The target is Sel1 repeat family protein from Avibacterium paragallinarum.
Target sequence, whose residues are written without a prefix: MVLLSFTVLGATPVFSQLNEDLIEQAILSGGEPLQQAFEAADRGEWHKAAKLFPPLAEQGNVGAQFMLAAMFNEGMGVKQDFQQATKWYAKAAEQGLAEAQFSLANAYHEGKGVKTR
Starting antibody, heavy chain (H:) and light chain (L:), each numbered straight along the sequence shown: VH: DVQLQESGPSLVKPSQTLSLTCSVTGDSITSDSWSWIRKFPGNRLEYMGYVDTNGNAYYNPSLKSRISITRDTSKNQYYLDLNSVTTEDTATYYCANLSRDYWGQGTLVTVSA VL: DIVLTQSPATLSVTPGNSVSLSCRASQSVFIFLHWYQQKSHESPRLLIKYIYKRPSGIPSRFRGRGRGTRFRLSINSVETEDFGMYFCQQSFFGKFTFGGGTKLEIK

Computed backbone of the complex, before any changes:
């Protein structure tokens, strides 16, 4: 580890501010592909959602990362896979999404898709 | 334009099965998911369940032992059967598609001896 | 099961004043929290989708706020046509539930 200081620079943690902006932007001004993916999930079109979310999640879209994680956690449109769920929750949590941070904490508490040692 | 209309009895006796039909026009029922919702006399709404594009049904756990939602794609209709009703099942029953905000007009079903 | 708790059960307001209605989820529903209005003798009507989004035709005096587990519906300058029942509803992963509702009535 080169420097602990660059991971915790003197600024206060801004996770909650970043998370608030990211969610609101995704809903109110988010791009068409992301909106289509959320609509597929809302309509229960899980196989369509499973095609739409992965490229957005790979591109770093935090909403898509969280949704893909939740889909793997519940087995909706994809085969249930707690390891994949935790992987995508971790990526969204690293971007400051509080919902993902909470879901990741639950995975550790329940030992789902994580190594507890 | 999509329209939903409920039909069925307005009075059902306790212990009988409540059976309702939703007729859908303006869209195919295989292209979306379709729900049943009820409103009790105290204005509380309860989501009962839905049938998906493949014909699989999903139910509110509180009703799971008594409820069946099915469809007939040739008639473009879907159905609610609620077994073993009591007076507590008296409600206005709606067929709906929540994601597109399509609702029937609702039908009042009274369960009374 | 995800439980939605709405408060207050009844809210009395003089037209022209503003109100805020609360909805709390027992666990996160992410963005999948919606608000419905039901006036007497009418079917429910969608007011707000995905916490914040007003469908076409919904007046701008209706505004949604919140995230995660805590949500509010604001009505600025209540009009006489706004009286009725208000429900929050969640659609997270096919686990559709409604809140118990808030009755908005004239003071």
């Amino acid at each position: 580890m080169v420097l602990l200081s660059f991971t915790v620079l003197g600024a206060t943690p801004v996770f909650s501010q970043l998370n608030e902006d990211l969610i609101e932007q995704a809903i109110l001004s988010g791009g068409e592909p992301l909106q289509q993916a959320f609509e597929a999930a809302d309509r229960g079109e899980w196989h369509k959602a499973a095609k739409l979310f992965p490229p957005l999640a790979e591109q770093g879209n935090v909403g898509a990362q969280f949704m893909l994680a939740a889909m793997f956690n519940e087995g909706m449109g994809v085969k249930q896979d707690f390891q994949q769920a935790t992987k995508w929750y971790a990526k969204a949590a690293e971007q400051g999404l509080a919902e993902a941070q909470f879901s990741l904490a639950n995975a550790y508490h329940e030992g789902k898709g994580v190594k507890t040692r | 334009d999509v329209q939903l209309q409920e039909s069925g009895p307005s009075l059902v006796k306790p212990s009988q099965t409540l059976s309702l039909t939703c007729s859908v026009t303006g869209d195919s029922i295989t292209s979306d998911s379709w729900s049943w919702i009820r409103k009790f006399p105290g204005n509380r709404l309860e989501y009962m369940g839905y049938v998906d594009t493949n014909g699989n049904a999903y139910y509110n756990p509180s009703l799971k032992s008594r409820i069946s939602i099915t469809r007939d794609t040739s008639k473009n209709q879907y159905y609610l059967d609620l077994n073993s009703v009591t007076t507590e099942d008296t409600a206005t029953y709606y067929c709906a598609n929540l994601s597109r905000d399509y609702w029937g007009q609702g039908t009042l079903v009274t369960v009374s001896a | 099961d995800i439980v939605l708790t709405q408060s207050p059960a009844t809210l009395s307001v003089t037209p022209g004043n503003s109100v805020s209605l609360s909805c709390r989820a027992s666990q996160s529903v992410f963005i999948f929290l919606h608000w419905y209005q039901q006036k007497s003798h009418e079917s429910p009507r969608l007011l707000i989708k995905y916490i914040y989004k007003r469908p076409s035709g919904i007046p701008s005096r209706f505004r949604g706020r919140g995230r995660g587990t805590r949500f509010r519906l604001s009505i600025n300058s209540v009009e006489t046509e706004d009286f009725g029942m208000y429900f929050c509803q969640q659609s997270f992963f096919g686990k559709f539930t409604f809140g118990g509702g808030t009755k908005l009535e004239i003071k």
Every structure here is a computer model, and every binding outcome is a prediction scored from such models, not a laboratory measurement.

Q: The first round makes a double substitution in the starting antibody, L:F30W/L:S91H. L:Phe30, in the first light-chain CDR, lies against the target's Ile23, Phe38, Phe66, Met67 and Glu99. L:Ser91, in the third, hydrogen-bonds to Asp42. Does the pair raise, lower or preserve predicted binding?
A: It lowers it, by prediction, so both original residues stay. L:Trp30 keeps most of the old surface, swapping Ile23 for Gly63, and L:His91 still hydrogen-bonds to Asp42 while also resting on it. The contacts therefore don't explain the loss. Both new side chains are larger, and one or both may fit less well.

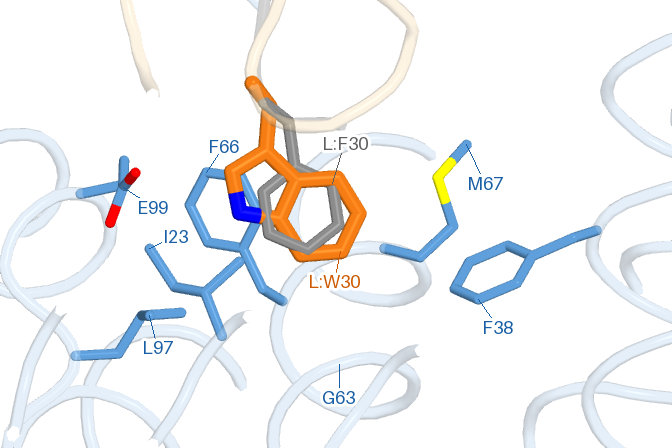
Close-up of L:F30W, with the old side chain in gray, the new one in orange and target residues, including Phe38, Phe66 and Met67, in blue. The close-ups each come from a single predicted structure, whose polar contacts are dashed; the discussion ignores those that don't recur across predictions.

Q: H:Asp52 sits in the second heavy-chain CDR and has no lasting contact with the target. How would you describe the predicted impact of H:D52T?
A: Positive, most likely. The substitution is carried forward, and the working design now has H:Thr52. The new residue rests against the target's Glu45, which also gains hydrogen bonds from H:Ser33 and from both the backbone and side chain of H:Thr53. A likely reason is charge: an acid near Glu45 would be repelled, while threonine is neutral.

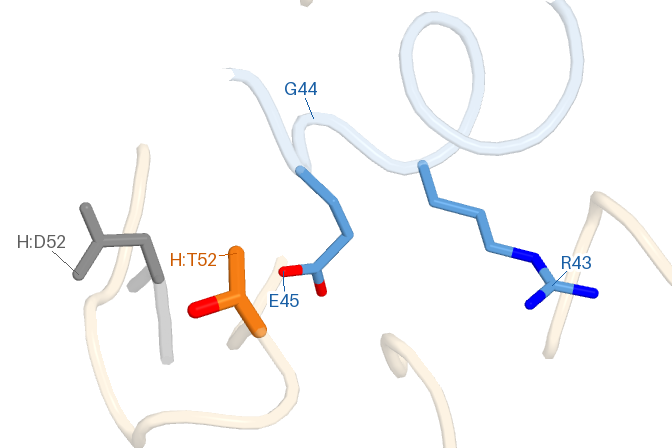
Close-up of H:D52T beside the target's Arg43, Gly44 and Glu45.

Q: L:Tyr50, in the second light-chain CDR, lies against the target's Asp42. Is the L:Y50E variant worse at binding, by prediction, than the working design?
A: Yes, it is far worse, and tyrosine stays. L:Glu50 loses Asp42 and has only slight contact with Phe38. L:Ile31 also leaves Ile27, and L:Phe93 leaves Glu74. A new salt bridge from L:Arg67 to Glu20 doesn't make up for this in the prediction. Putting a negative side chain near Asp42 probably causes repulsion.

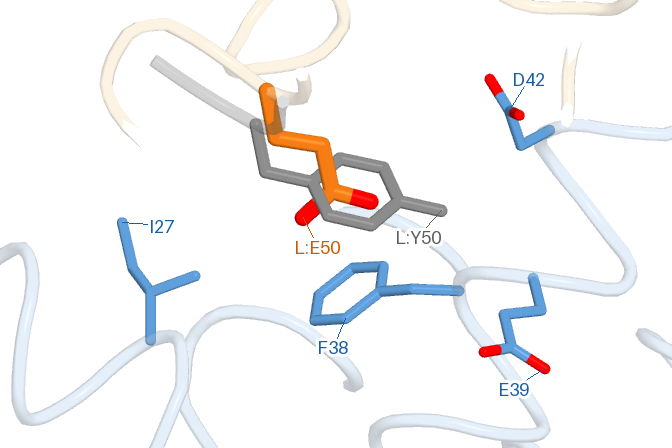
Close-up of L:Y50E with the target's Ile27, Phe38, Glu39 and Asp42.

Q: H:Arg100, in the third heavy-chain CDR, makes only slight contact with the target's Arg43. Is tighter or looser binding predicted after H:R100I?
A: Much looser, so arginine stays. H:Ile100 has no lasting contact of its own. Nearby, H:Leu98 now rests on Arg43 and L:Tyr52 on Ile23, but the hydrogen bonds to Glu45 from H:Ser33 and from the backbone of H:Thr53 disappear. Those losses may contribute, though the old arginine touched so little that the size of the drop remains largely unexplained.

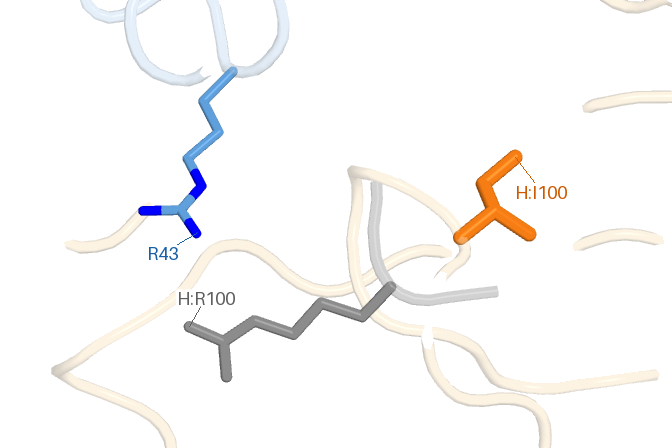
Close-up of H:R100I near the target's Arg43.

Q: L:Tyr50 comes up again, still resting on Asp42, this time with L:Y50H. Does this substitution raise, lower or preserve predicted binding?
A: It roughly preserves it. With no predicted gain, the working design keeps tyrosine. L:His50 stays against Asp42, adds a hydrogen bond to it and also reaches Phe38, while L:Tyr52 picks up Ile23. Unlike glutamate, histidine isn't negatively charged, which probably lets it sit beside Asp42.

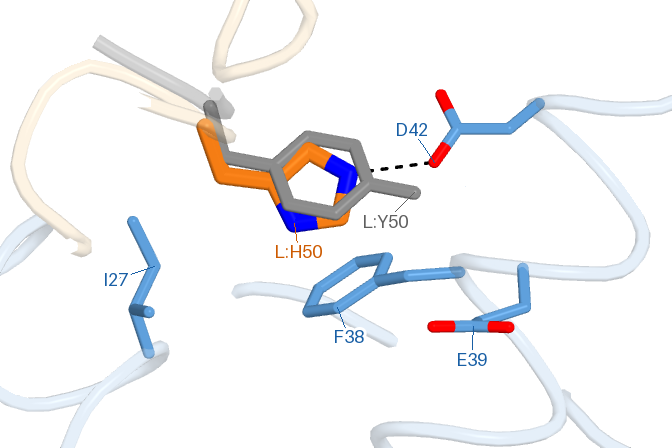
Close-up of L:Y50H with the target's Ile27, Phe38, Glu39 and Asp42.

Q: The next round joins two light-chain substitutions, L:F32Y/L:Y52S. L:Phe32, in the first CDR, lies against the target's Phe38, Ala41, Asp42 and Met67. L:Tyr52, in the second, rests on Glu24 and Ile27. How would you describe their joint predicted impact?
A: Positive, most likely, and both are carried forward. L:Tyr32 keeps its place against Ala41, Asp42 and Met67 and adds a side-chain hydrogen bond to the backbone of Phe38. L:Ser52 makes no lasting contact. The new hydroxyl at 32 offers a plausible reason, but the round doesn't separate the two substitutions.

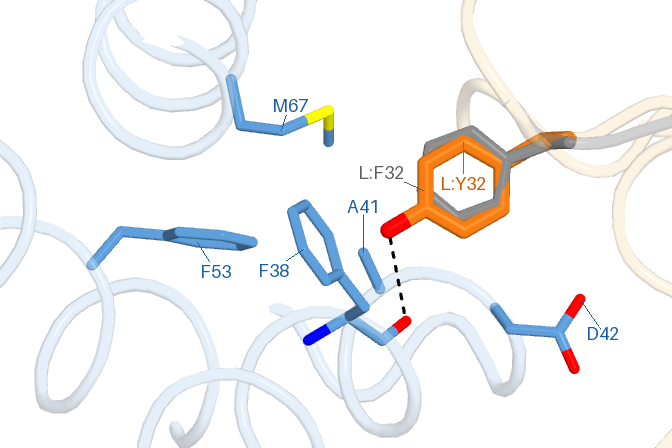
Close-up of L:F32Y with the target's Phe38, Ala41, Asp42, Phe53 and Met67.

Q: H:Ser99, in the third heavy-chain CDR, hydrogen-bonds to the target's Arg43, and L:Phe92, in the third light-chain CDR, lies against Phe66 and Met67. Is the H:S99H/L:F92R variant worse, by prediction, than the working design?
A: Yes, it is far worse, and neither substitution is kept. H:His99 holds its hydrogen bond to Arg43 and rests on it too, whereas L:Arg92 has no lasting contact. Hydrogen bonds from H:Tyr50 to the Gly44 backbone also go, as does the contact of L:Ser91 with Asp42, while L:Lys53 gains Leu28. Trading an aromatic ring for a charge beside Phe66 and Met67 is a likely cost, but the pair can't be untangled.

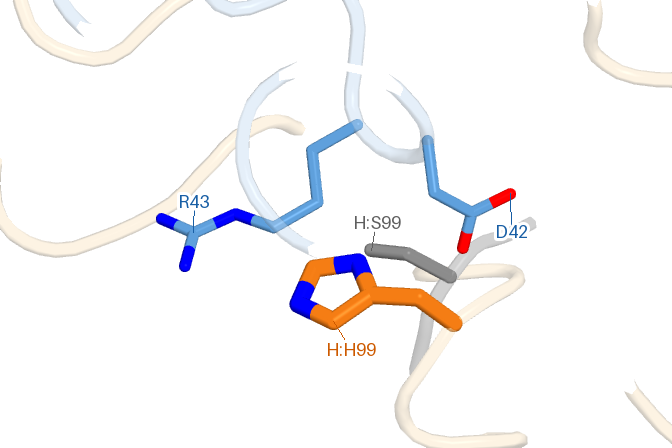
Close-up of H:S99H with the target's Asp42 and Arg43.

Q: L:Phe96, in the third light-chain CDR, rests on the target's Arg43. Is tighter or looser binding predicted after L:F96R?
A: Neither, really, and phenylalanine stays. L:Arg96 hydrogen-bonds to the backbone of Asp42. L:Tyr50 gains Phe38 and Glu39, and L:Phe93 gains Met67. Against that, H:Tyr50 loses the Gly44 backbone, H:Ser99 loses its bond to Arg43, and L:Ser91 no longer rests on Asp42. These gains and losses may roughly cancel.

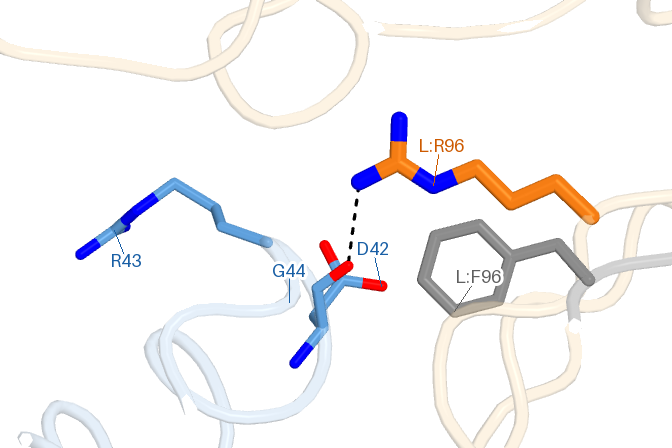
Close-up of L:F96R with the target's Asp42, Arg43 and Gly44.

Q: H:Ser99 returns, hydrogen-bonded to the target's Arg43, now with H:S99D alone. Does it raise, lower or preserve predicted binding?
A: It lowers it by a large margin, so serine stays. H:Asp99 rests on Arg43, an apparently suitable partner, but it also sits close to Asp42, which carries the same negative charge. That repulsion is the likely reason. H:Tyr50 and L:Ser91 lose the same contacts as in the previous round, where no clear predicted cost followed.

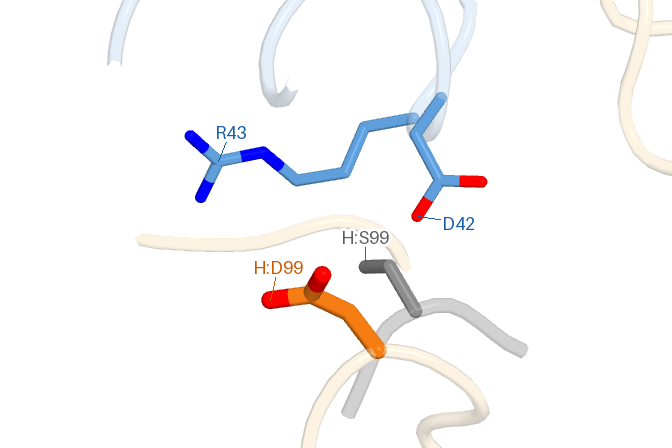
Close-up of H:S99D with the target's Asp42 and Arg43.

Q: L:Phe93, in the third light-chain CDR, lies against the target's Trp46, Ala70 and Glu74. How would you describe the predicted impact of L:F93M?
A: Positive, most likely, and methionine joins the working design. L:Met93 keeps all three neighbors and adds Met67, Met71 and Met76. Elsewhere, L:Phe30 gains Ile27, L:Tyr50 gains Leu28 and L:Ser52 hydrogen-bonds to Glu24, while H:Ser99 loses its bond to Arg43 and L:Phe92 leaves Met67. A flexible, nonpolar side chain probably suits this largely nonpolar patch.

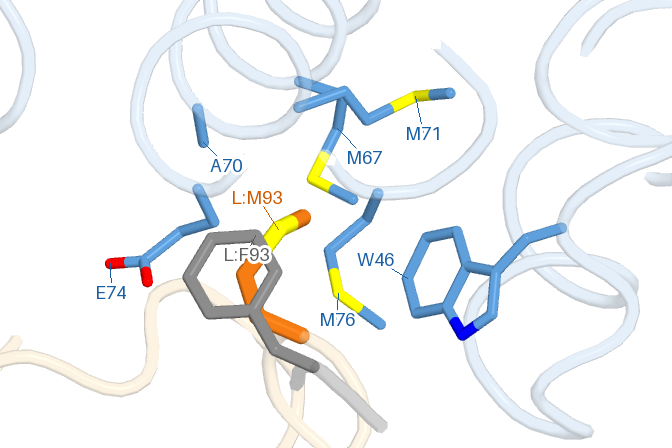
Close-up of L:F93M with the target's Trp46, Met67, Ala70, Met71, Glu74 and Met76.

Q: L:Lys49, a framework residue, forms a salt bridge with the target's Asp42. Is the L:K49H variant worse, by prediction, than the working design?
A: Yes, it is far worse, and lysine stays. L:His49 makes no lasting contact. L:Tyr50 gains a hydrogen bond to Asp42 but leaves Leu28, H:Ser33 loses Glu45, and L:Phe30 loses Ile27. The missing salt bridge is the likeliest main cause, since histidine is shorter and usually carries little positive charge.

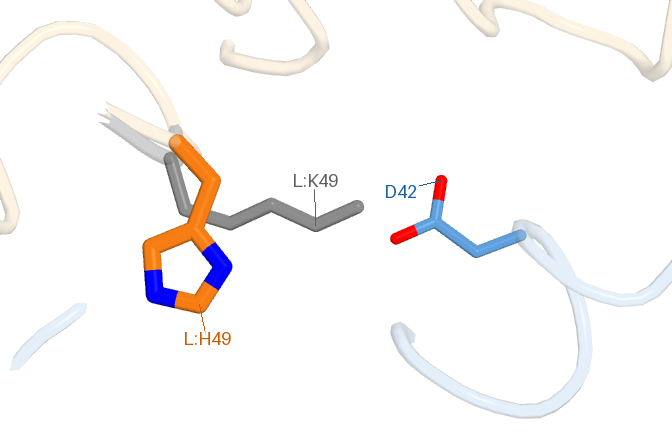
Close-up of L:K49H beside the target's Asp42.

Q: H:Asn54, in the second heavy-chain CDR, has only slight contact with the target's His47. Is tighter or looser binding predicted after H:N54E?
A: Neither, really, and asparagine stays. H:Glu54 hydrogen-bonds to His47 and rests against it, yet these added contacts bring no clear predicted gain. The site may be too marginal for them to matter much.

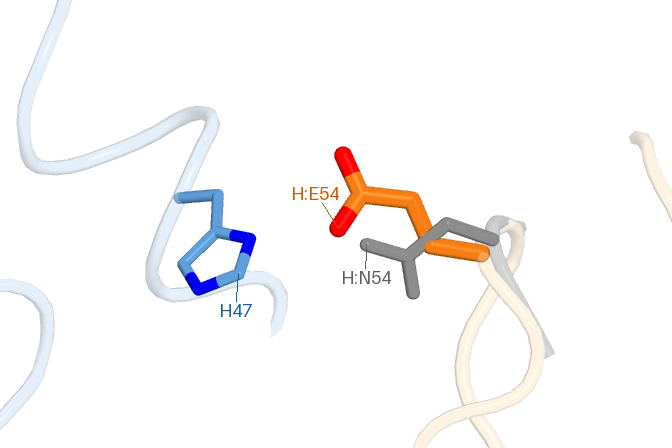
Close-up of H:N54E beside the target's His47.

Q: Two lysines change together in L:K53R/L:K95R. L:Lys53, in the second light-chain CDR, rests on the target's Leu28, and L:Lys95, in the third, forms a salt bridge with Glu74. Does the pair raise, lower or preserve predicted binding?
A: It roughly preserves it, and both lysines stay. L:Arg95 keeps the salt bridge, as its like charge would allow, while L:Arg53 trades Leu28 for slight contact with Gln35. H:Asn54 gains a hydrogen bond to His47 and L:Phe30 gains Phe38, but L:Tyr50 leaves Leu28.

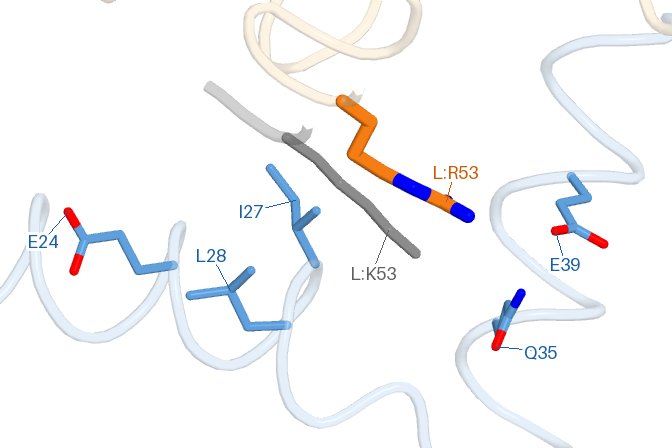
Close-up of L:K53R with the target's Glu24, Ile27, Leu28, Gln35 and Glu39.

Q: L:Phe96 now has only slight contact with the target's Asp42, Arg43 and Gly44. How would you describe the predicted impact of L:F96Y?
A: Negligible, most likely, and phenylalanine stays. L:Tyr96 hydrogen-bonds to the backbones of Asp42 and Gly44, and H:Asn54 bonds to His47. However, L:Tyr50 leaves Leu28, and the backbone of L:Gly66 loses its hydrogen bond to Glu20. The losses may offset the added polar contacts.

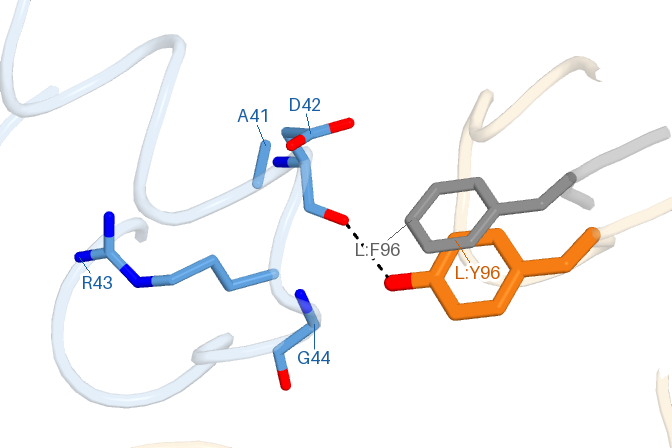
Close-up of L:F96Y with the target's Ala41, Asp42, Arg43 and Gly44.

Q: Two residues brought in earlier change in H:T52L/L:Y32H. H:Thr52 rests on the target's Glu45. L:Tyr32 hydrogen-bonds to the Phe38 backbone and lies against Phe38, Asp42 and Met67. Is this variant worse, by prediction, than the working design?
A: Yes, it is worse, and both earlier residues stay. H:Leu52 shifts to Gly44. L:His32 keeps Phe38 and Met67 but loses Asp42 and the backbone bond. L:Tyr50 gains hydrogen bonds to Asp42 and the Phe38 backbone and rests on Phe38, yet L:His34 and L:Lys49 both lose their polar links to Asp42. Those lost links may explain the drop, but not which substitution is responsible.

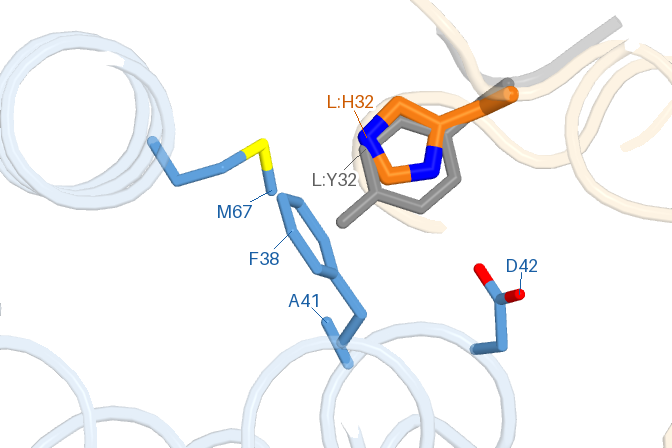
Close-up of L:Y32H with the target's Phe38, Ala41, Asp42 and Met67.

Q: L:Ser52, in the second light-chain CDR, hydrogen-bonds to the target's Glu24. Is tighter or looser binding predicted after L:S52L?
A: Neither, really, and serine stays. L:Leu52 rests on Glu20 instead. H:Thr52 loses Glu45, L:Phe30 loses Ile27 and L:Tyr50 loses Leu28, without a clear predicted penalty. The hydrogen bond to Glu24 is probably worth little here.

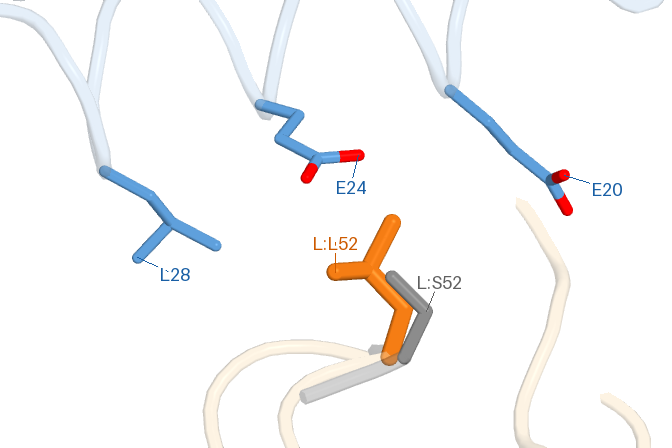
Close-up of L:S52L with the target's Glu20, Glu24 and Leu28.

Q: H:S99D appears once more, paired as H:S99D/L:G94E. H:Ser99 rests on the target's Arg43, and L:Gly94, in the third light-chain CDR, has only slight contact with Trp46. Does the pair raise, lower or preserve predicted binding?
A: It lowers it by a large margin, and neither substitution is kept. The model can't place either new side chain reliably, so no new contacts can be described. H:S99D alone was already predicted to be far worse, probably through repulsion from Asp42. What L:G94E adds is unknown.

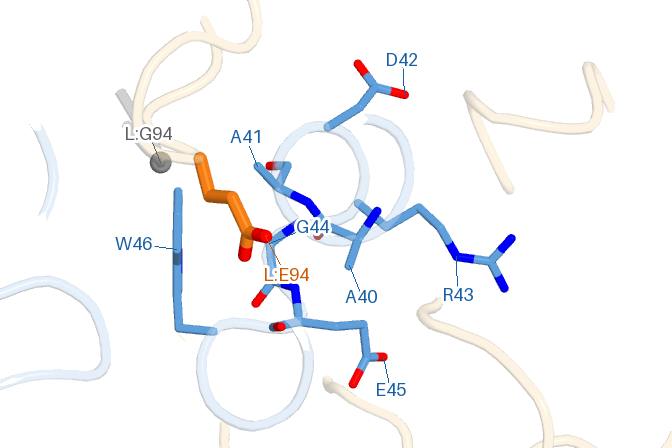
Close-up of L:G94E, laid onto the earlier design's pose, with target residues from Ala40 to Trp46.

Q: Which design stands at the end?
A: The one reached with L:F93M. It carries H:D52T, L:F32Y, L:Y52S and L:F93M, and is predicted to bind far better than the starting antibody.
Final design, heavy and light chains: VH: DVQLQESGPSLVKPSQTLSLTCSVTGDSITSDSWSWIRKFPGNRLEYMGYVTTNGNAYYNPSLKSRISITRDTSKNQYYLDLNSVTTEDTATYYCANLSRDYWGQGTLVTVSA VL: DIVLTQSPATLSVTPGNSVSLSCRASQSVFIYLHWYQQKSHESPRLLIKYISKRPSGIPSRFRGRGRGTRFRLSINSVETEDFGMYFCQQSFMGKFTFGGGTKLEIK

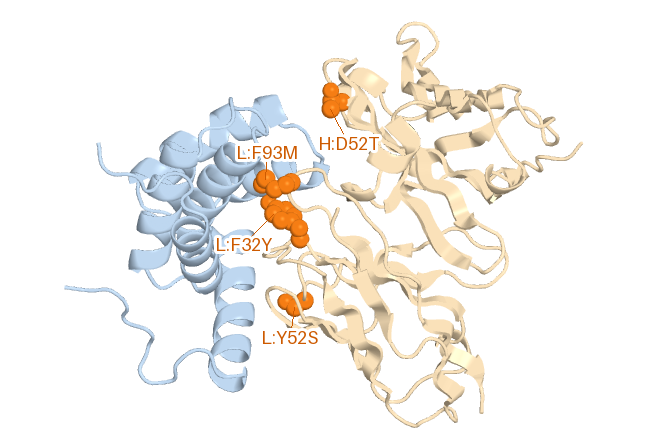
The whole final complex, with the target in pale blue, the binder in pale orange and the side chains that differ from the start as orange spheres.

Q: What does this target want from a binder?
A: The predictions favor matching its charges first. Asp42 is central: keep a lysine at L:49, and keep acids away from L:50, where tyrosine and histidine score alike, and from H:99, where a small neutral serine serves well. Near Glu45, a neutral threonine at H:52 is favored over aspartate; leucine there was tried only alongside another change.

The nonpolar patch around Met67, Ala70 and Met71 favors a flexible, nonpolar methionine at L:93. Phenylalanines at L:30 and L:92 also cover nonpolar surface, though their replacements were tested only in pairs. Tyrosine at L:32 looks suitable, with the same caution. H:Arg100 is best kept, although its contacts don't show why.

Other positions are more forgiving. L:96 accepts phenylalanine, arginine or tyrosine, L:52 accepts serine or leucine, and H:54 accepts asparagine or glutamate, all with little predicted change. Arginines at L:53 and L:95 are tolerated together. An added contact is thus no promise of tighter predicted binding, while a misplaced negative charge is the clearest thing to avoid.